Researcher: The target is a PhoU domain-containing protein from Aquificaceae: MKKSEMLTAILVQDRLIRLNLSLLEGLLSEIKADIEESKILADACLDGKEMETYEKAMLVIEGNLLLKISEMLEHVYDLYEIFNFDITFLASVPEEIEREIERLDALNSINTKLELILSVIDELLLFEGESEKLKAILTPFRVYREVIEHSISFNKKVWDLVFQSS

The starting design is an 87-residue minibinder: MKEEVKEYIEFYRKLFRLAFKALRLYLKVFRLIYIDGKDEDVIIEIKEELEDIKKSIKYLDVDDEELKDFKEYIEDLVEEYIDYLED

Predicted starting complex, target first:
């Protein structure tokens, strides 16, 4: 692969990362709104015997939450595949690029973006206490939090192995 | 690039993809049980996919204790999902 093609690939990857992070933030906002709507419905049902109507509305909200959570999981996967490609790419690039302070800056940028994903996940996980059903829906994000934290540590290990042995 | 670094990156990439596949199946199970209603044929299919994932993880090997520990974490996760489906 030519050097110019490598640099172009990095720029395209950066744009894809920013797009996916924006989509994650938008989905988080929609999920927060849906959870707030469910609370308003619960409060409204305390006054009367509208349990059947409440139950139907909650099924719709829960279905929408599951769809948004599934979509969010797909964006996290896409972002992580991009970061895995970037780490492999940076570790395999020829000497004229590999020895530079620029590789350190690129690695730190990747880890910073992974920490932004963690921040979104942590905000989402605050809702685990709202109900047992929400806790169950959010379990994949608790697992993925562990995976992403491990990935940040692994990226530092790759950095040490590639650059400290020189 | 050192051969050791290539080995670690490839192991981690494969393990991550298998973990993500298992998480997709978990959400599919959740939808089946709590939203759509149980479908025995779909549950059997999902269990078979999880067994395939478990087998794929078993064949991953790496000479690093941290990555072995992470592999075991993912194996335990997949086993938990399989056990969940056995009712």
């Amino acid at each position: 692969m030519k050097k110019s093609e490598m640099l172009t690939a990095i720029l395209v990857q950066d744009r894809l990362i920013r797009l996916n992070l924006s989509l994650l933030e938008g989905l988080l906002s929609e999920i927060k709104a849906d959870i707030e709507e469910s609370k308003i419905l619960a409060d409204a049902c305390l006054d009367g015997k509208e349990m059947e109507t409440y139950e139907k509305a909650m099924l719709v909200i829960e279905g929408n939450l599951l769809l948004k959570i599934s979509e969010m999981l797909e964006h996290v996967y896409d972002l992580y595949e991009i970061f895995n490609f970037d780490i492999t790419f940076l570790a395999s690039v020829p000497e004229e690029i590999e020895r530079e302070i620029e590789r350190l800056d690129a690695l730190n940028s990747i880890n910073t973006k992974l920490e932004l994903i963690l921040s979104v996940i942590d905000e989402l996980l605050l809702f685990e206490g709202e109900s047992e059903k929400l806790k169950a829906i959010l379990t994949p994000f608790r697992v993925y939090r562990e995976v992403i934290e491990h990935s940040i540590s692994f990226n530092k290990k790759v950095w040490d192995l590639v650059f400290q042995s020189s | 690039m050192k051969e050791e670094v290539k080995e670690y990156i490839e192991f981690y990439r494969k393990l991550f993809r298998l973990a993500f596949k298992a998480l997709r199946l978990y959400l599919k199970v959740f939808r089946l049980i709590y939203i759509d209603g149980k479908d025995e044929d779909v549950i059997i299919e999902i269990k078979e996919e999880l067994e395939d994932i478990k087998k794929s993880i078993k064949y991953l090997d790496v000479d690093d204790e941290e990555l072995k520990d992470f592999k075991e974490y993912i194996e335990d996760l997949v086993e938990e999902y399989i056990d969940y489906l056995e009712d």

Where do they meet?

Modeller: The binder's first helix lies along a helical face of the target, running from target Leu161 and Phe154, past Tyr80 and Tyr144, to Ala136 and Leu66. Its third helix sits alongside, against target Val143, Val147 and His150. All structures and outcomes here come from computation rather than experiment.

Researcher: Take the best design so far as the baseline for each round. In the model, do the binder edits M1S, V5A and Y8L tighten or loosen the complex?

Modeller: They tighten it, and become the baseline. Binder Leu8 keeps the tyrosine's contact with target Phe154 and also reaches Lys157. Binder Ala5 still touches target Leu161 but leaves Val162, while binder residue 1 trades target Ala91 for a backbone hydrogen bond with Leu161. No single edit can take the credit.

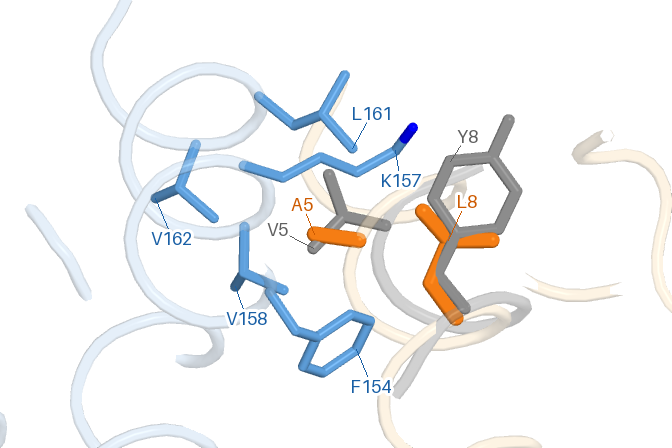
V5A and Y8L near target Phe154, Lys157 and Leu161, with old side chains gray, new ones orange and target residues blue. Here and below, any dashes link polar atoms that lie close in one sampled model; some don't hold up in repeat predictions, and the text doesn't count them.

Researcher: Could A5K, R17Q and Y73F give the binder a tighter hold?

Modeller: No, the predicted hold is looser. R17Q removes a salt bridge to target Glu81 and contact with Tyr77. Y73F loses a hydrogen bond to target Glu146 but adds contact with His150, and binder Lys5 stays against target Leu161. The lost polar links may matter, though the whole pose also shifts.

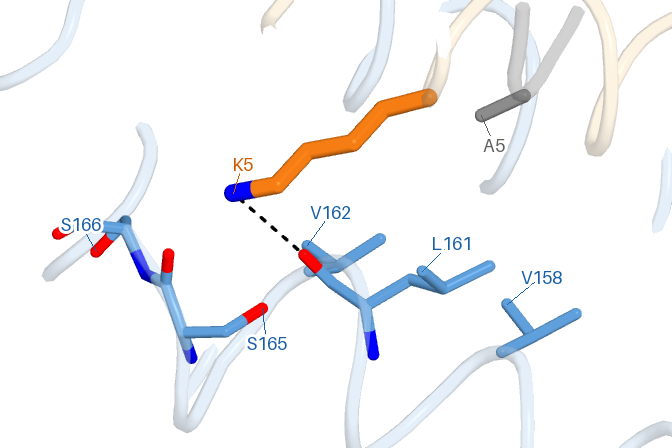
A5K beside target Val158, Leu161 and Val162.

Researcher: Does Y12L make this a weaker binder?

Modeller: Yes, it is predicted to be weaker. Binder Tyr12 hydrogen-bonds to target His150, Ser151 and the backbone of Val147. Leucine still rests against target Tyr80 and Phe154, but its side chain cannot make those bonds, suggesting that this spot rewards a polar tip.

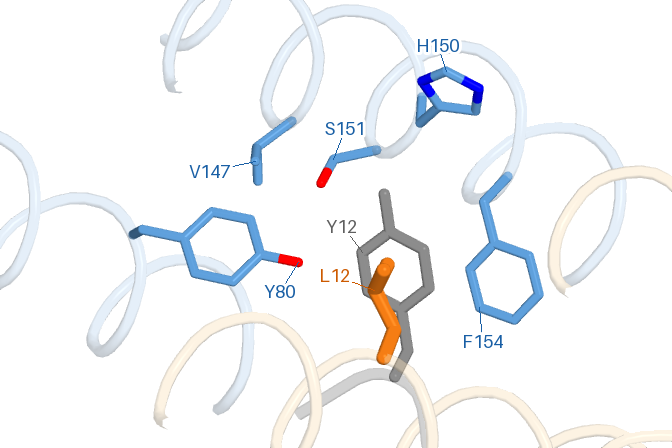
Y12L among target Tyr80, His150, Ser151 and Phe154.

Researcher: Do I9E, Y12L and R13H together tighten or loosen the complex?

Modeller: They loosen the modelled complex. Y12L again removes hydrogen bonds, and R13H gives up a salt bridge to target Glu81. I9E gains a hydrogen bond to target Thr88, but leaves Val158 and brings a negative charge near target Asp86, which probably repels it.

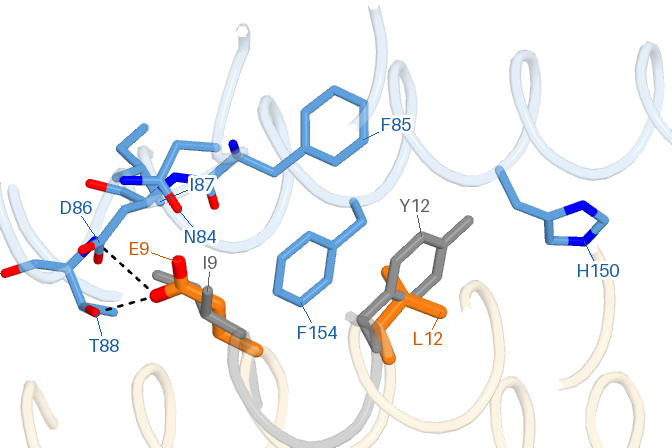
I9E and Y12L with target Asp86, Thr88, His150 and Phe154.

Researcher: Could L8S give a tighter hold?

Modeller: No, a far looser one is predicted. Binder Ser8 touches target Phe154 but not Lys157, and binder Ser1 and Tyr12 lose hydrogen bonds too. Leucine's nonpolar bulk probably covers this patch and steadies its neighbours in a way that small, polar serine cannot.

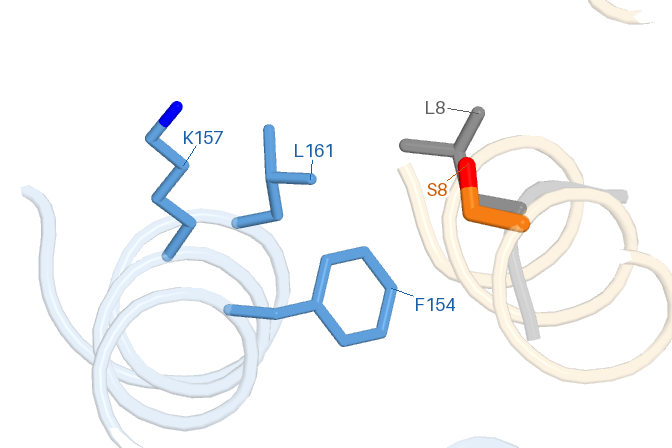
L8S beside target Phe154, Lys157 and Leu161.

Researcher: Do R13K, R31Q and D64T weaken binding?

Modeller: Yes, computed binding is weaker. R13K loses the salt bridge to target Glu81 despite keeping its charge, and D64T loses the one to target Lys157. Binder Gln31 lies against target Leu66 as arginine does. The broken charge pairs are plausible causes, but neither is isolated.

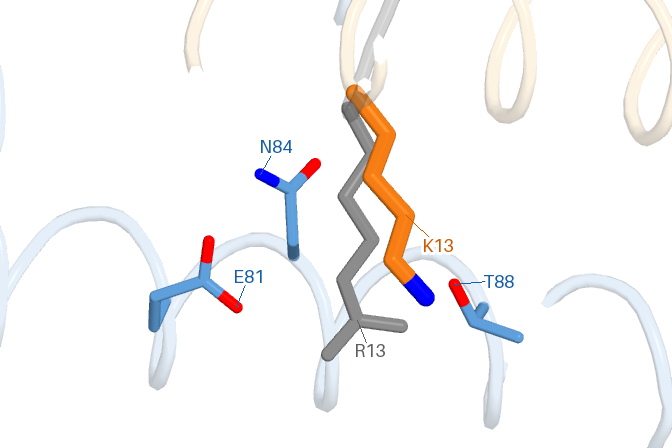
R13K near target Glu81, Asn84 and Thr88.

Researcher: Does I74W tighten or loosen the complex?

Modeller: Neither; predicted binding is about the same, so the baseline stays. On the binder's third helix, Ile74 only grazes target Val147, whereas tryptophan rests on both Val143 and Val147. Binder Tyr12 and Phe20 lose contacts, however, which may cancel the gain.

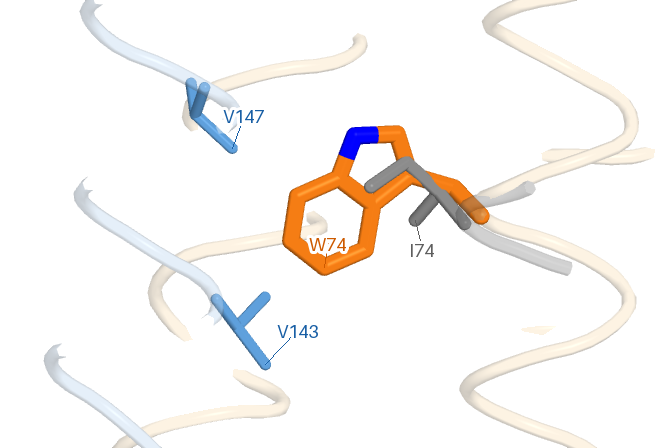
I74W beside target Val143 and Val147.

Researcher: Could Y12K give the binder a tighter hold?

Modeller: Yes, the predicted hold is tighter, and Y12K joins the baseline. Lysine gives up several of tyrosine's interactions, yet still lies along target His150 and Phe154 and hydrogen-bonds to Ser151. A long carbon chain with a polar tip may supply what leucine lacks, though the contacts don't explain why it beats tyrosine.

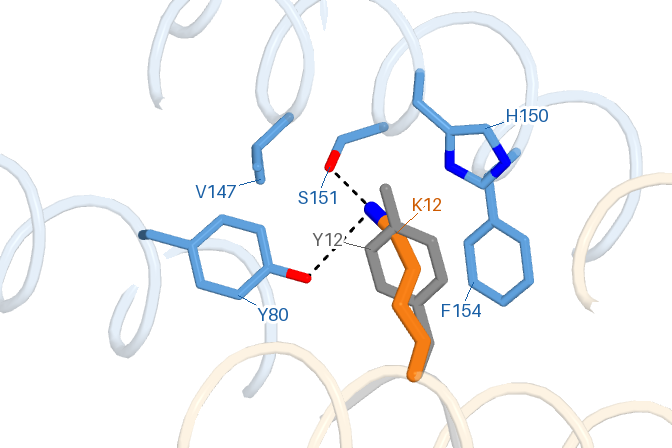
Y12K among target Tyr80, His150, Ser151 and Phe154.

Researcher: Do R13K, I35L and F70Y make it a weaker binder?

Modeller: Yes, weaker in the model. R13K again swaps the salt bridge with target Glu81 for contact with Asn84. Binder residue 35 moves from target Glu62 to Gly63 and Leu67, while binder Tyr70 keeps phenylalanine's partners. R13K is a recurring suspect, but it comes with other edits both times.

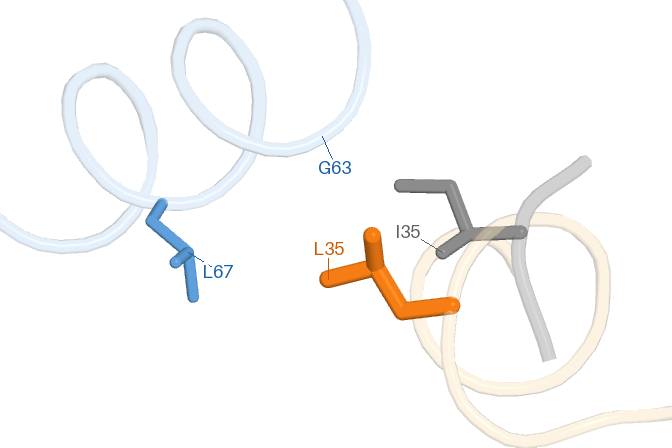
I35L near target Gly63 and Leu67, with the old binder laid onto the new pose.

Researcher: Do L23Y, D64E and Y73L tighten or loosen the complex?

Modeller: They loosen the modelled complex greatly. Binder Tyr23 leaves target Val143, reaching Phe141 and the backbone of Ile137, while binder Tyr26 and Leu27 lose contacts nearby. Y73L trades target Glu146 for Val143, and D64E keeps its salt bridge. The larger ring at binder position 23 may disturb its neighbours, though this round cannot separate the edits.

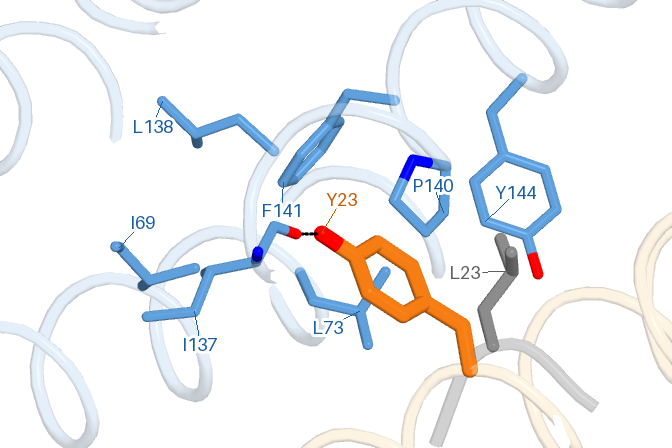
L23Y among target Leu73, Ile137, Pro140, Phe141 and Tyr144.

Researcher: Could F16D, A19F and F20Q give a tighter hold?

Modeller: Yes, a tighter hold is predicted, and all three enter the baseline. Where two phenylalanines offer only packing, binder Asp16 hydrogen-bonds to target Tyr80 and Asn84, and binder Gln20 to target Tyr144 and the backbone of Tyr77. Binder Phe19 covers target Val143, Tyr144 and Val147, where alanine makes no lasting contact.

Together they seem to match polar groups to polar partners and a ring to the nonpolar patch. The salt bridge from binder Arg13 to target Glu81 disappears, so it is dispensable in this arrangement.

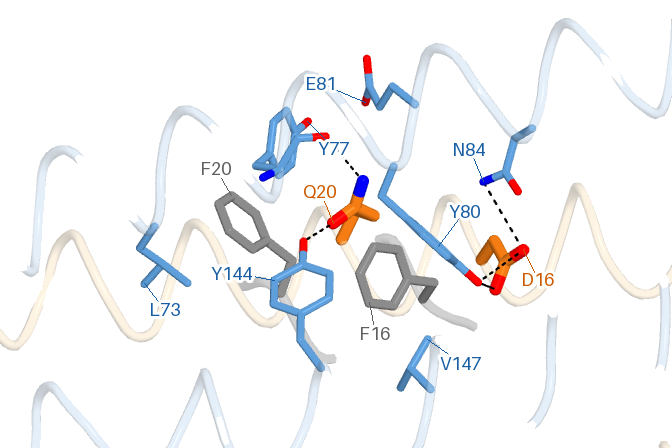
F20Q and F16D with target Tyr77, Tyr80, Asn84 and Tyr144.

Researcher: Do Y26R, L67Q and F70A weaken binding?

Modeller: Yes, predicted binding is much weaker. Y26R loses a hydrogen bond to the backbone of target Ala136 and only brushes Pro140. L67Q lets go of target Phe154, and F70A of target Val147 and His150. Both contacting helices lose support, so the blame may be shared.

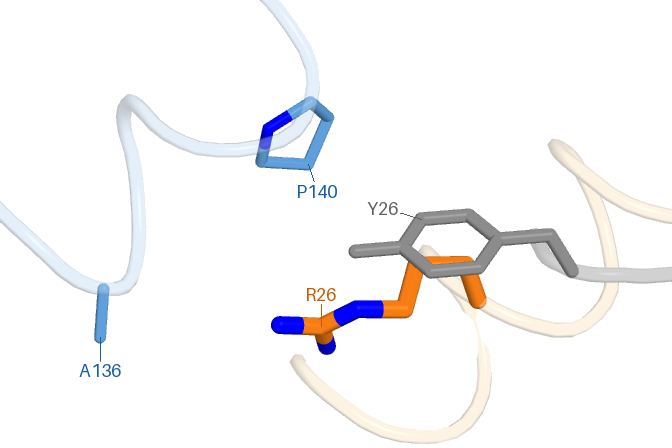
Y26R near target Ala136 and Pro140.

Researcher: Does L27Y tighten or loosen the complex?

Modeller: Neither; the computed hold is similar, and the baseline stands. Binder Tyr27 keeps leucine's contact with target Leu73, reaches Ile137 and hydrogen-bonds to Ser70. Binder Arg31 loses its own bond to that serine, so the edit may just exchange one partner for another.

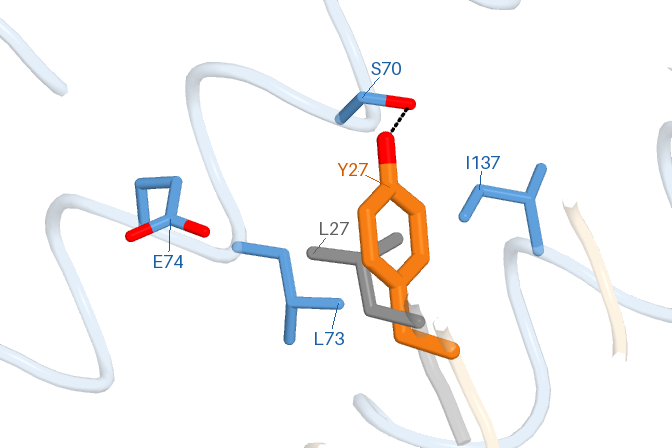
L27Y among target Ser70, Leu73 and Ile137.

Researcher: Could K12Q, R24K and Y81F give a tighter hold?

Modeller: No, the modelled hold is far looser. K12Q replaces hydrogen bonds to target Tyr80 and Ser151 with one to His150. R24K loses both the salt bridge to target Glu74 and contact with Tyr77, perhaps because lysine lacks arginine's reach and broad charged tip. Binder residue 81 only skims the target either way, so the other two edits are likelier causes.

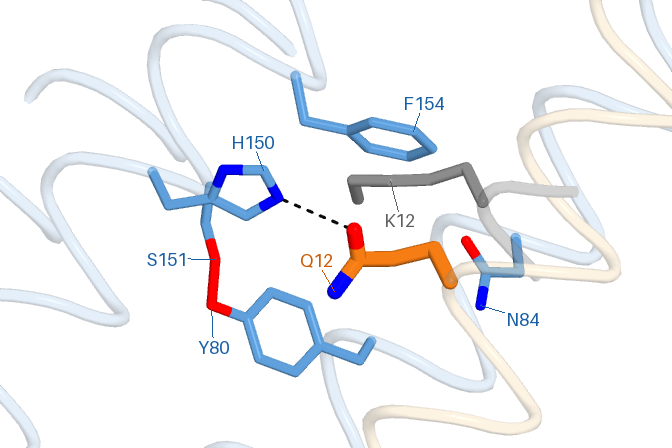
K12Q among target Tyr80, His150, Ser151 and Phe154.

Researcher: Does E66Q make this a weaker binder?

Modeller: No, predicted binding is essentially unchanged, and the baseline keeps glutamate. The salt bridge from the binder's third helix to target Lys157 gives way to a hydrogen bond with target Ser153, which may compensate.

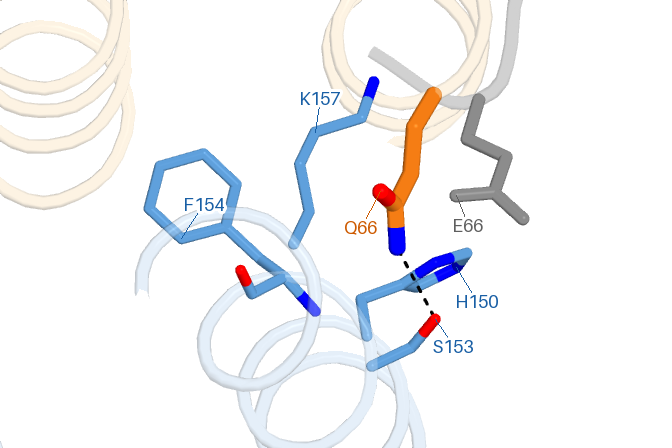
E66Q near target Ser153 and Lys157.

Researcher: Does Y26I tighten or loosen the complex?

Modeller: It loosens the modelled complex sharply. Binder Tyr26 rests on target Pro140 and hydrogen-bonds to the backbone of Ala136, and isoleucine does neither. Since this edit comes alone, it points to the value of a ring carrying a hydroxyl here, consistent with the round containing Y26R.

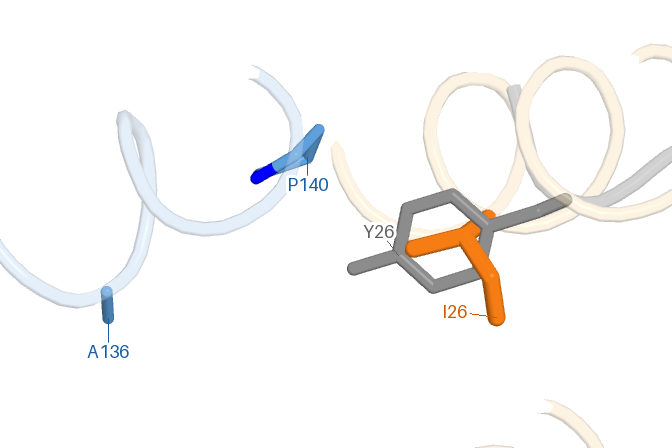
Y26I near target Ala136 and Pro140.

Researcher: Could F30Y, Y34F and Y73D give a tighter hold?

Modeller: No, a looser one is predicted. Binder residues 30 and 34 both leave target Lys133, although binder Tyr30 keeps target Ala136 and Ile137 and adds Leu66. Y73D loses contact with target Glu146, possibly through repulsion between like charges. Each edit's share is unresolved.

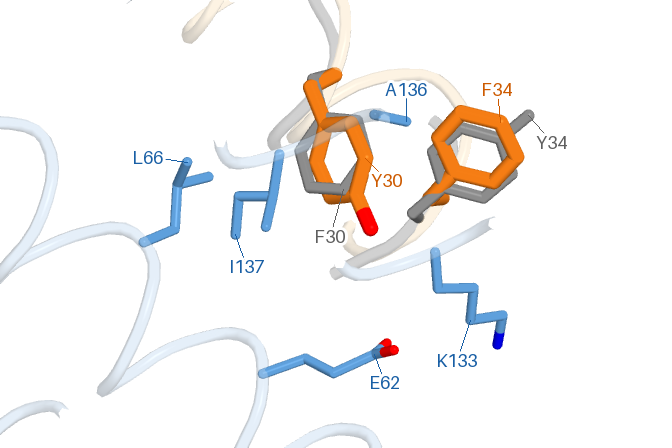
F30Y and Y34F near target Leu66, Lys133, Ala136 and Ile137, with the old binder laid onto the new pose.

Researcher: Which design is best overall?

Modeller: The one carrying M1S, V5A, Y8L, Y12K, F16D, A19F and F20Q. It is predicted to bind far better than the start, with a confidently modelled interface.

Its sequence is: SKEEAKELIEFKRKLDRLFQKALRLYLKVFRLIYIDGKDEDVIIEIKEELEDIKKSIKYLDVDDEELKDFKEYIEDLVEEYIDYLED

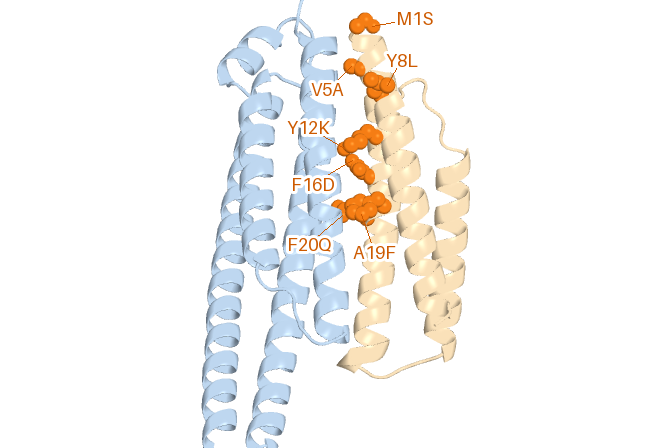
The final complex, with the target pale blue, the binder pale orange and side chains that differ from the start as orange spheres.

Researcher: What does this target want from a binder?

Modeller: The clearest evidence comes from single edits on the binder's first helix. The predictions favor leucine's nonpolar bulk at position 8, against target Phe154 and Lys157; a long hydrogen-bond donor at 12, preferably lysine, reaching target Ser151; and tyrosine at 26, spanning target Pro140 and Ala136.

From grouped edits, they favor binder Asp16 and Gln20 facing the target's tyrosines, together with binder Phe19 over target Val143 and Val147. Less certainly, they favor keeping binder Arg24 paired with target Glu74, an acid at binder position 64 near target Lys157, and the packing from binder Phe30, Tyr34, Leu67, Phe70 and Tyr73.

They disfavor serine at binder position 8, leucine at 12 and isoleucine at 26, and possibly tyrosine at 23, acids beside target acids, and lysine in place of a salt-bridging arginine. Larger rings at binder positions 27 and 74 add local contacts while others are lost, and bring no predicted gain.